The binder covers a helix of a bacterial BON domain-containing protein, together with the loop that follows it and parts of the neighboring strands and loops. It is an antibody Fv, with heavy and light chains each numbered sequentially. All structures and effects on binding described here come from prediction, not from laboratory measurement.

Target: IRIGSNISMSTKTHYSWLTSKVKTQLLTTDNISSNNIKVITENGEVFLMGLVTDAEANTAVDVARNVSGVERVIKVFEYL

Starting design: VH: DVQLQESGPSLVKPSQTLSLTCSVTGDSVGSHQWSWIRKFPGNRLEYMGYVSALGSTTYNPSLKSRISITRDTSKNQYYLDLNSVTTEDTATYYCANVNLQYWGQGTLVTVSA VL: DIVLTQSPATLSVTPGNSVSLSCRASQSIRQTLHWYQQKSHESPRLLIKYANTLMSGIPSRFRGRGRGTRFRLSINSVETEDFGMYFCQQDDLELNTFGGGTKLEIK

Here is the predicted structure of the unmutated complex.
Amino acid sequence: IRIGSNISMSTKTHYSWLTSKVKTQLLTTDNISSNNIKVITENGEVFLMGLVTDAEANTAVDVARNVSGVERVIKVFEYL
Amino acid sequence: DVQLQESGPSLVKPSQTLSLTCSVTGDSVGSHQWSWIRKFPGNRLEYMGYVSALGSTTYNPSLKSRISITRDTSKNQYYLDLNSVTTEDTATYYCANVNLQYWGQGTLVTVSA
Amino acid sequence: DIVLTQSPATLSVTPGNSVSLSCRASQSIRQTLHWYQQKSHESPRLLIKYANTLMSGIPSRFRGRGRGTRFRLSINSVETEDFGMYFCQQDDLELNTFGGGTKLEIK
Repeated sequence: IRIGSNISMSTKTHYSWLTSKVKTQLLTTDNISSNNIKVITENGEVFLMGLVTDAEANTAVDVARNVSGVERVIKVFEYL
Repeated sequence: DVQLQESGPSLVKPSQTLSLTCSVTGDSVGSHQWSWIRKFPGNRLEYMGYVSALGSTTYNPSLKSRISITRDTSKNQYYLDLNSVTTEDTATYYCANVNLQYWGQGTLVTVSA
Repeated sequence: DIVLTQSPATLSVTPGNSVSLSCRASQSIRQTLHWYQQKSHESPRLLIKYANTLMSGIPSRFRGRGRGTRFRLSINSVETEDFGMYFCQQDDLELNTFGGGTKLEIK
């Protein structure tokens, strides 16, 4: 299973409002390419995955943990 | 614009429970993680634990079952209870937000007979 | 547990000189190392996040470097307002930990 391309069809069609909020904040954040970061939420936990630099990972985690409603952020990155 | 303020007694007797309140303004206690940190007289900082947006907790193992962090979202406050204190729990106690950017002013709690 | 070891414990400096403070992690924390200043009678102030990112409003004489297990905080041309305690902190794991601190004092 490839991480970046194997999101299930039901997951793609049932994004939570929290996923949308996190993705929106990442999209508006300088110094990261939000297209390289997948966001999945479950019960307030935010999973961040993708192929990123350390700087991109740090920024993404900081943004995500400060979004209202986030329980915790779980890093599932591969690093360049 | 997030502000935190600790309140509670400044003196606690050994074997009692140390109880502190953090009042939060500029953000909702129910929306984020909130932490307790203490600084001992020798300038050592200890991260005590946090309460999450959904109310779950994670505690420093060194405090084991003595610590409880709870919250009241209707009052926008969260709390520290530390049971069975000794003089070694004398410290300045701080509340802080998730990334430890916003801190309260700190409150000194002395544990003394 | 990740242990952060700061050195030296105390650093005496004449204002105008430059200093470097060390923080060593017991295992790699990549760049998830943050620096705080605490002056007398104040709460800790976040200076640098993620090893090298200076927080808004912090003077450019402060600089952070490092990755992995070895990190440094530099202060170029120390000013009298810089004296106080400096702490490193990591949040790479579920629970935060702090270094033991370095006291920066006037020589």

At the start, the light chain meets target D54, N58, D62 and R65 on the helix and reaches R72, K75 and Y79. The heavy chain covers the target from N66 to E71. Each trial is compared with the parent sequence, the best design up to that point.

## Trial 1: heavy 31 and 56

The changes are heavy S31->G and S56->R. S31 hydrogen bonds to target S68 and, backbone to backbone, to G69, while S56 hydrogen bonds to target E71. The variant's predicted hold on the target is firmer, and it becomes the parent sequence.

G31 keeps only the backbone bond, and R56 forms a salt bridge with E71. Heavy A53 gains contact with G69 and E71, while heavy Q33 loses its bond to the E71 backbone. Charge pairing and a closer fit may both contribute.

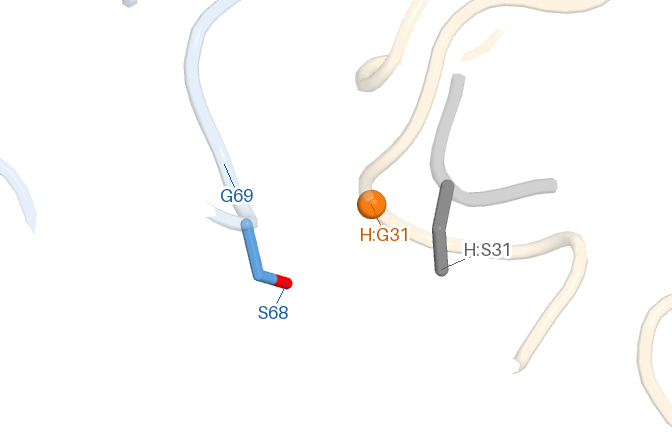
Heavy S31->G beside target S68 and G69, with the old side chain gray, the new one orange and target residues blue. Throughout, dashed lines are the polar contacts of just the one model drawn; the description keeps to bonds found in a majority of the models.

## Trial 2: light 50

Light Y50->S replaces a tyrosine that packs against target N58 and D62 and hydrogen bonds to D62. The variant is predicted to bind much less strongly than the parent sequence. No reliable pose emerges. Serine keeps a hydroxyl but probably lacks the reach and surface to cover the helix.

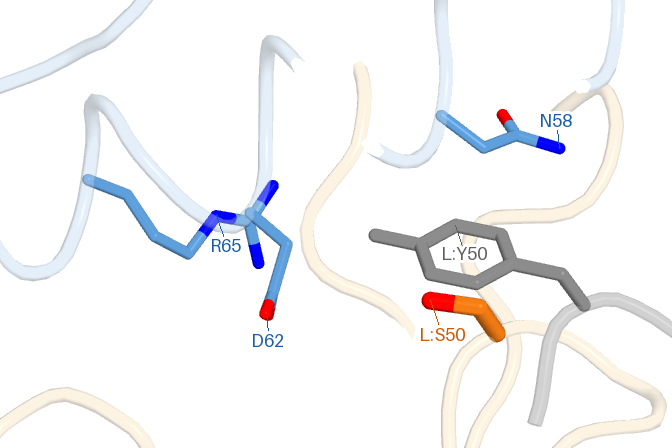
Light Y50->S with target N58, D62 and R65.

## Trial 3: heavy 31 and 99

Heavy G31->T accompanies heavy N99->G. G31 bonds to the backbone of target G69, and N99 grazes target D62, R65 and N66. The pair is expected to weaken binding.

T31 keeps the backbone bond and packs against S68, while G99 only brushes R65. Heavy Q33 and R56 gain bonds to the target backbone, but heavy A53 loses its packing on G69. A branched side chain at 31 may hold the loops apart, though the glycine could also be responsible.

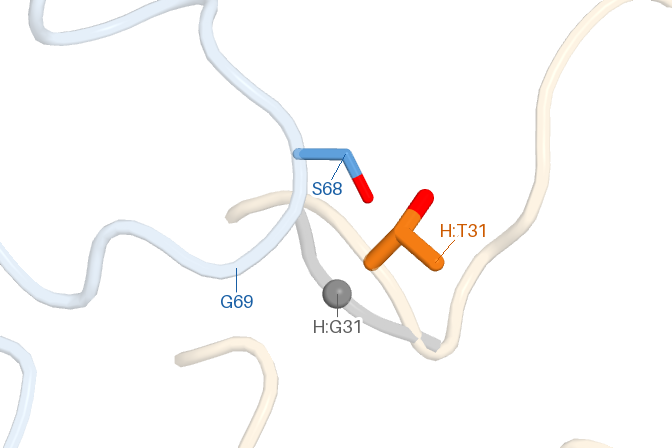
Heavy G31->T near target S68 and G69.

## Trial 4: heavy 52 and light 30

The changes are heavy S52->R and light R30->G. S52 hydrogen bonds to target E71, and R30 pairs with target D54 and rests against Y79. The variant shows greatly reduced predicted binding, and its placement is uncertain. Glycine cannot supply the salt bridge, and arginine may be too long for the serine's place; either could account for the loss.

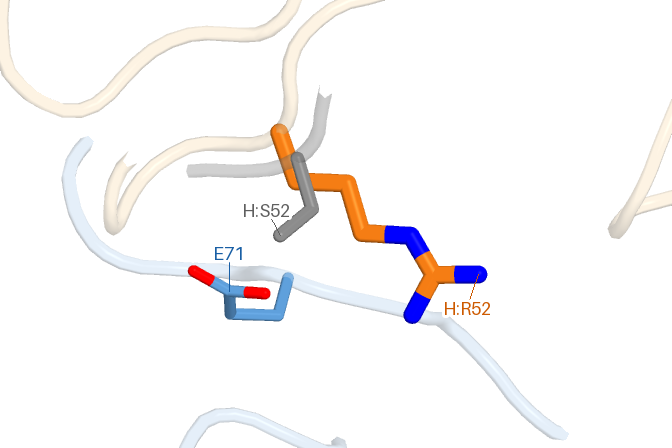
Heavy S52->R beside target E71.

## Trial 5: heavy 30 and 56, light 93

Heavy G30->A, heavy R56->L and light L93->S are combined. G30 and L93 lie at the margins of target S68 and R65, respectively, while R56 pairs with target E71. The changes leave a much weaker binder in the prediction, with no dependable pose. Leucine's inability to form the salt bridge is a plausible cause, but it is not tested alone.

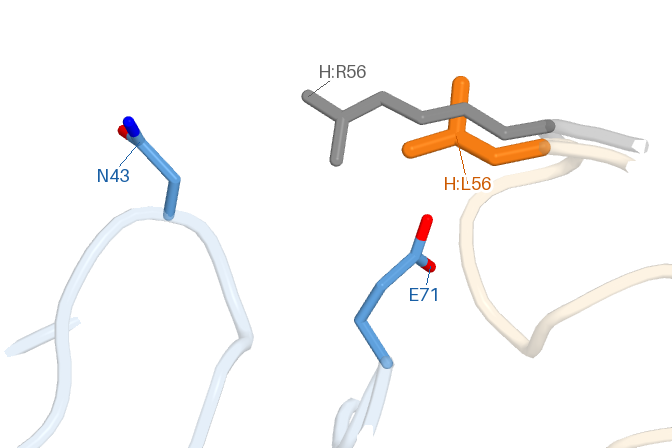
Heavy R56->L, laid onto the parent pose, with target N43 and E71.

## Trial 6: heavy 99 and light 32

Heavy N99->A and light T32->S alter marginal contacts, N99 with target D62, R65 and N66, and T32 with target N58 and K75. Predicted affinity declines sharply from the parent sequence.

A99 only grazes R65, and S32 gains a hydrogen bond to K75. Elsewhere, target E71 loses its bonds to heavy A53 and R56, suggesting that small changes at the margin can unsettle contacts across the interface.

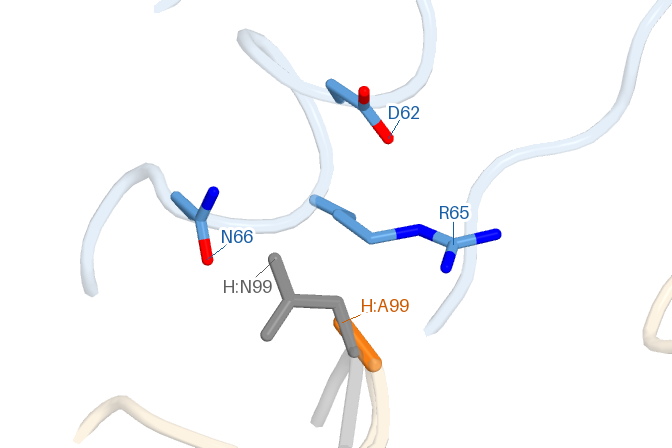
Heavy N99->A with target D62, R65 and N66.

## Trial 7: heavy 52

Heavy S52->W replaces the serine that hydrogen bonds to target E71. Against the parent sequence, the modelled hold is far looser.

W52 packs against target E71 and R72 without that bond. Heavy R56 gains a salt bridge with target E45, and heavy A53 loses its packing on G69. The large ring probably displaces a loop that fits better around a small polar residue.

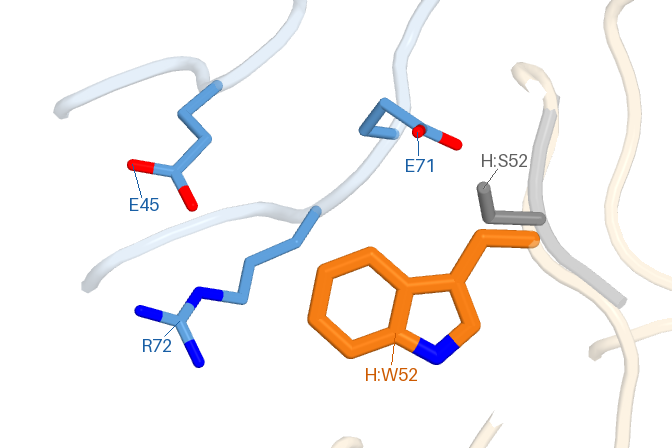
Heavy S52->W among target E45, E71 and R72.

## Trial 8: light 50

Light Y50->R removes the ring that lies on target N58 and D62, along with its hydrogen bond to D62. The variant is predicted to bind far less strongly, and no credible pose is found. Arginine could in principle pair with D62, but light K49 already does so. Together with the serine result, this suggests that the tyrosine's shape matters.

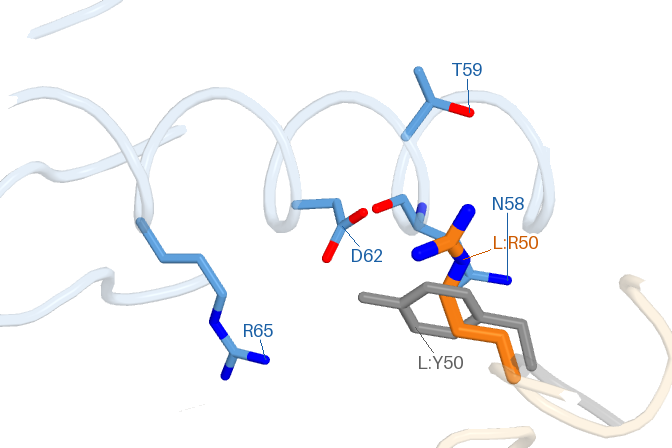
Light Y50->R, laid onto the parent pose, with target N58, T59, D62 and R65.

## Trial 9: heavy 54 and 98

The changes are heavy L54->K and V98->N. L54 packs against target E71 and bonds to it through its own backbone, while V98 grazes target R65 and N66. The pair is expected to leave binding about as it is, and the parent sequence stays.

K54 keeps the E71 contacts and reaches the backbone of target N43. N98 hydrogen bonds to R65 and N66, while heavy A53 loses its packing on G69. The new bonds may only repay the cost of taking polar groups out of water.

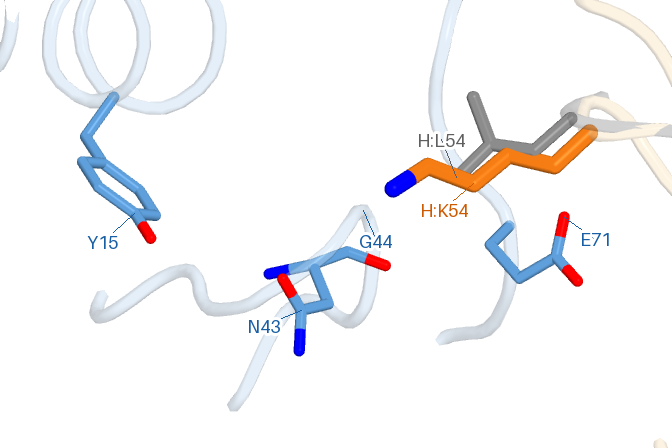
Heavy L54->K with target Y15, N43, G44 and E71.

## Trial 10: heavy 30 and 54

Heavy G30->R accompanies heavy L54->D. G30 brushes target S68, and L54 packs against and bonds to target E71. The variant shows much lower computed binding and has no well-defined pose. Aspartate would place a negative charge next to E71, making repulsion a likely factor, although replacing the glycine may also strain its loop.

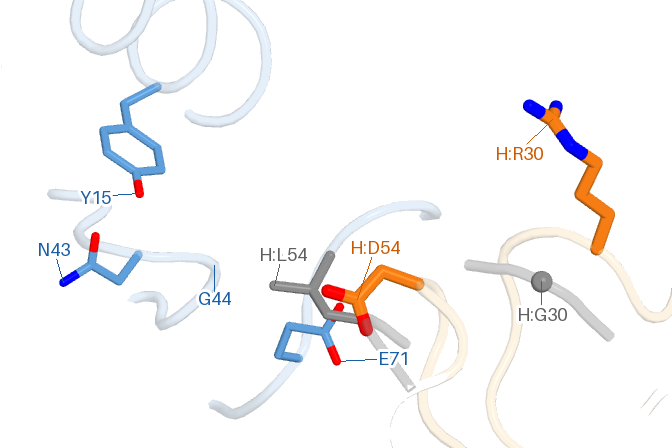
Heavy L54->D and G30->R, with target Y15, N43, G44 and E71.

## Trial 11: heavy 31, 33 and 54

Heavy G31->S, Q33->K and L54->R are made together. G31 bonds to the backbone of target G69, Q33 lightly touches target E71, and L54 packs against and bonds to E71. The result is predicted to be a weaker binder.

S31 bonds to S68, K33 to the E71 backbone, and R54 to target H14 and the N43 backbone. However, heavy R56 loses its salt bridge with E71, perhaps because the positive side chains crowd one another around that carboxylate.

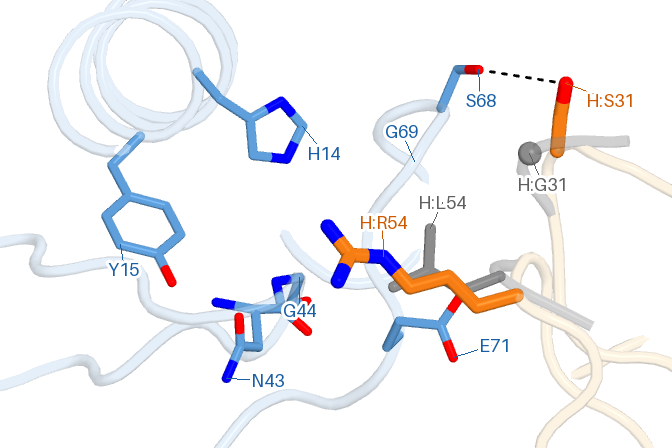
Heavy L54->R and G31->S, with target H14, N43, S68, G69 and E71.

## Trial 12: heavy 33

Heavy Q33->R replaces a glutamine in only marginal contact with target E71. Predicted affinity improves, and the variant becomes the parent sequence. R33 hydrogen bonds to the E71 backbone. Its longer side chain probably reaches the carbonyl more readily in this setting.

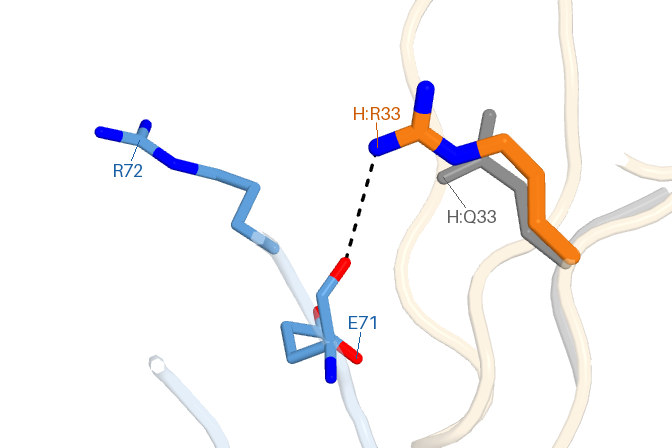
Heavy Q33->R beside target E71 and R72.

## Trial 13: heavy 53

Heavy A53->F enlarges a residue that packs against target G69. The predicted hold is much looser than that of the parent sequence.

F53 still touches G69 and bonds to target E71 through its backbone, but heavy R33 now lies near the like charge of target R65. The bulky ring may shift the heavy chain into this unfavorable position.

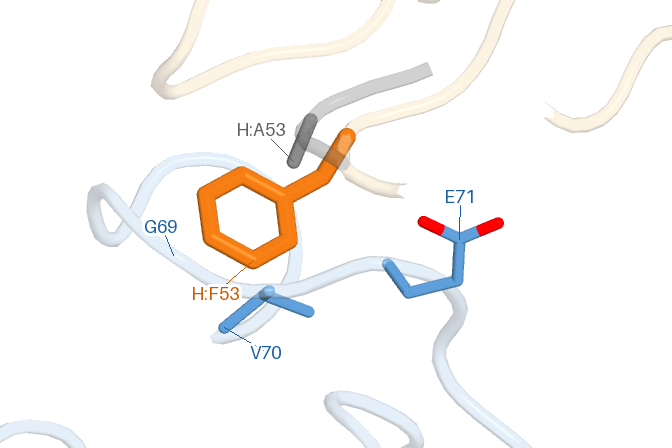
Heavy A53->F with target G69, V70 and E71.

## Trial 14: heavy 32, 54 and 99

The changes are heavy H32->Y, L54->V and N99->V. H32 packs against target S68, L54 packs against and bonds to target E71, and N99 now hydrogen bonds to target R65. The variant is expected to bind much less strongly, and its pose is unresolved. Valine cannot make asparagine's side-chain hydrogen bonds, but the cause cannot be assigned to any one change.

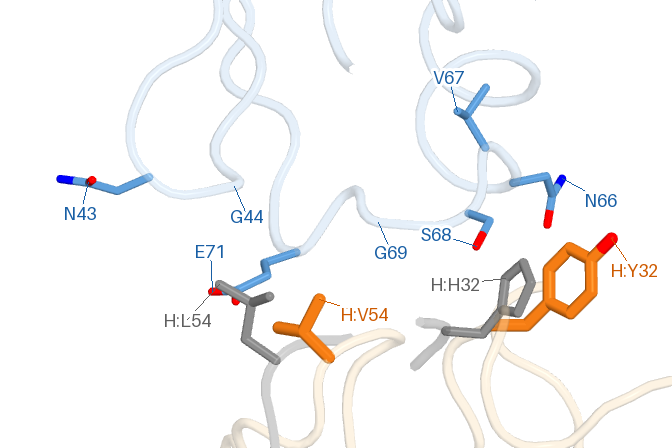
Heavy L54->V and H32->Y, with target N43, N66, S68, G69 and E71.

## Trial 15: heavy 31

Heavy G31->N adds a side chain where glycine bonds to the backbone of target G69. This is expected to weaken binding.

N31 keeps that bond and both packs against and hydrogen bonds to target S68, while heavy H32 gains packing on target N66. These added contacts do not explain the decline. Glycine may permit a loop shape that asparagine adopts less easily.

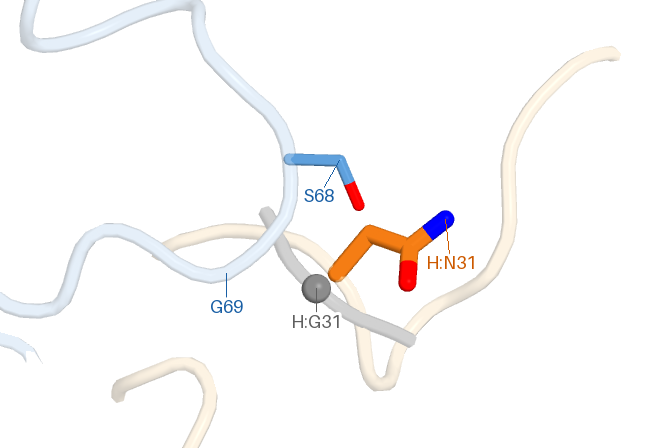
Heavy G31->N near target S68 and G69.

## Trial 16: heavy 31 and 33

Heavy G31->S and R33->Q restore starting residues at positions that bond to the backbones of target G69 and E71, respectively. The variant shows reduced binding in the prediction.

Both bonds persist, S31 regains its contacts with target S68, and heavy H32 packs against target N66. The contacts give no clear reason, but the outcome agrees with the separate results favoring G31 and R33.

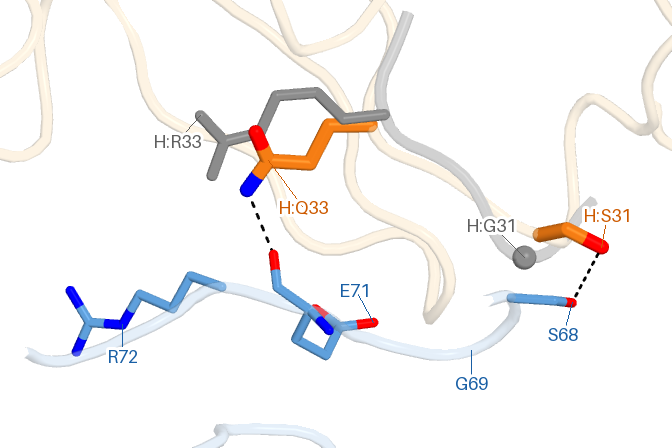
Heavy G31->S and R33->Q, with target S68, G69, E71 and R72.

## Trial 17: heavy 52 and 98

Heavy S52->Y accompanies heavy V98->D. S52 hydrogen bonds to target E71, and V98 packs against target R65. The pair leaves a far weaker predicted binder.

Y52 packs against E71 without the hydrogen bond, and D98 forms a salt bridge with R65. Heavy R33 approaches R65, heavy R56 pairs with target E45, and heavy A53 loses its packing on G69. The resemblance to trial 7 points to bulk at 52, leaving the effect of D98 uncertain.

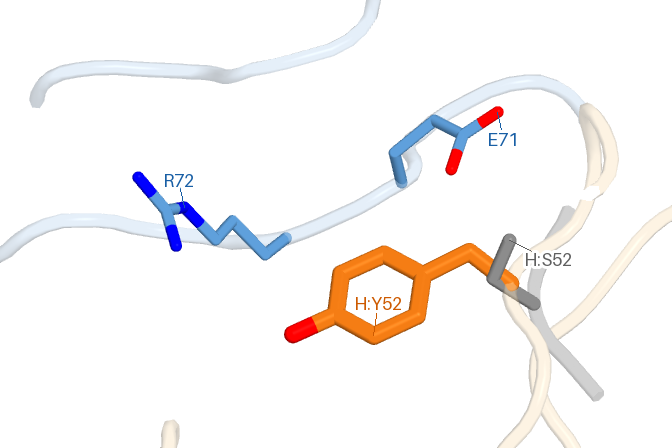
Heavy S52->Y beside target E71 and R72.

## Trial 18: heavy 33, 53 and 98

The changes are heavy R33->Q, A53->P and V98->Y. R33 bonds to the backbone of target E71, A53 packs against target G69, and V98 against target R65. Predicted affinity improves over the parent sequence, and the variant is kept.

Q33 retains the backbone bond, P53 packs along target G69, V70 and E71, and Y98 packs against and hydrogen bonds to R65 and N66. Heavy H32 trades S68 for N66, heavy S52 packs against E71, and heavy R56 bonds to the target N43 backbone. Compact proline may fit and stiffen the loop while tyrosine covers the end of the helix, but their contributions are not separated.

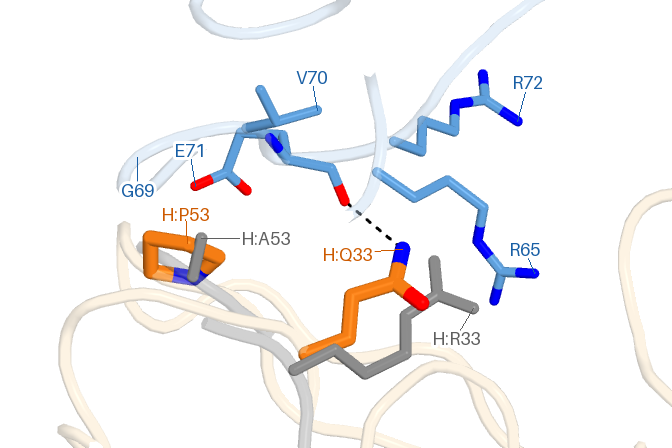
Heavy A53->P and R33->Q, with target R65, G69, V70, E71 and R72.

## The final design

The trial 18 variant is the best overall, with a confidently modelled interface and far stronger predicted binding than the start. It carries heavy S31->G, A53->P, S56->R and V98->Y, and its light chain is unchanged.

Final design: VH: DVQLQESGPSLVKPSQTLSLTCSVTGDSVGGHQWSWIRKFPGNRLEYMGYVSPLGRTTYNPSLKSRISITRDTSKNQYYLDLNSVTTEDTATYYCANYNLQYWGQGTLVTVSA VL: DIVLTQSPATLSVTPGNSVSLSCRASQSIRQTLHWYQQKSHESPRLLIKYANTLMSGIPSRFRGRGRGTRFRLSINSVETEDFGMYFCQQDDLELNTFGGGTKLEIK

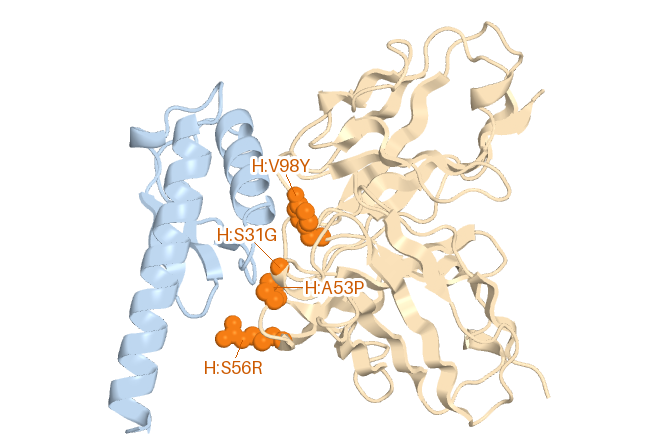
The final complex, with the target pale blue, the binder pale orange and side chains that differ from the start as orange spheres.

## What the target favors

The predictions favor a close fit along target G69 to E71, with glycine at heavy 31 and a compact proline or alanine at heavy 53. Target E71 is best served by a small hydrogen-bonding serine at heavy 52 and arginine at heavy 56, with leucine at heavy 54 packing alongside. Arginine or glutamine at heavy 33 can bond to its backbone, and arginine is preferred in the only isolated comparison.

On the helix, the predictions favor tyrosine at light 50 against target N58 and D62, and the best design places another at heavy 98 against R65 and N66. It also retains complementary charges: light R30 and R67 with target D54, light K49 with D62, light D91 with R65 and light D92 with K75. None of these pairs is tested alone.

The predictions argue against large side chains at heavy 52, phenylalanine at heavy 53, and replacing heavy G31 or light Y50. Evidence from combined changes also cautions against an acid at heavy 54, crowded positive charges around target E71, and replacing heavy N99. Added contacts often accompany weaker predicted binding here, so a change is best judged by how well it preserves the surrounding fit.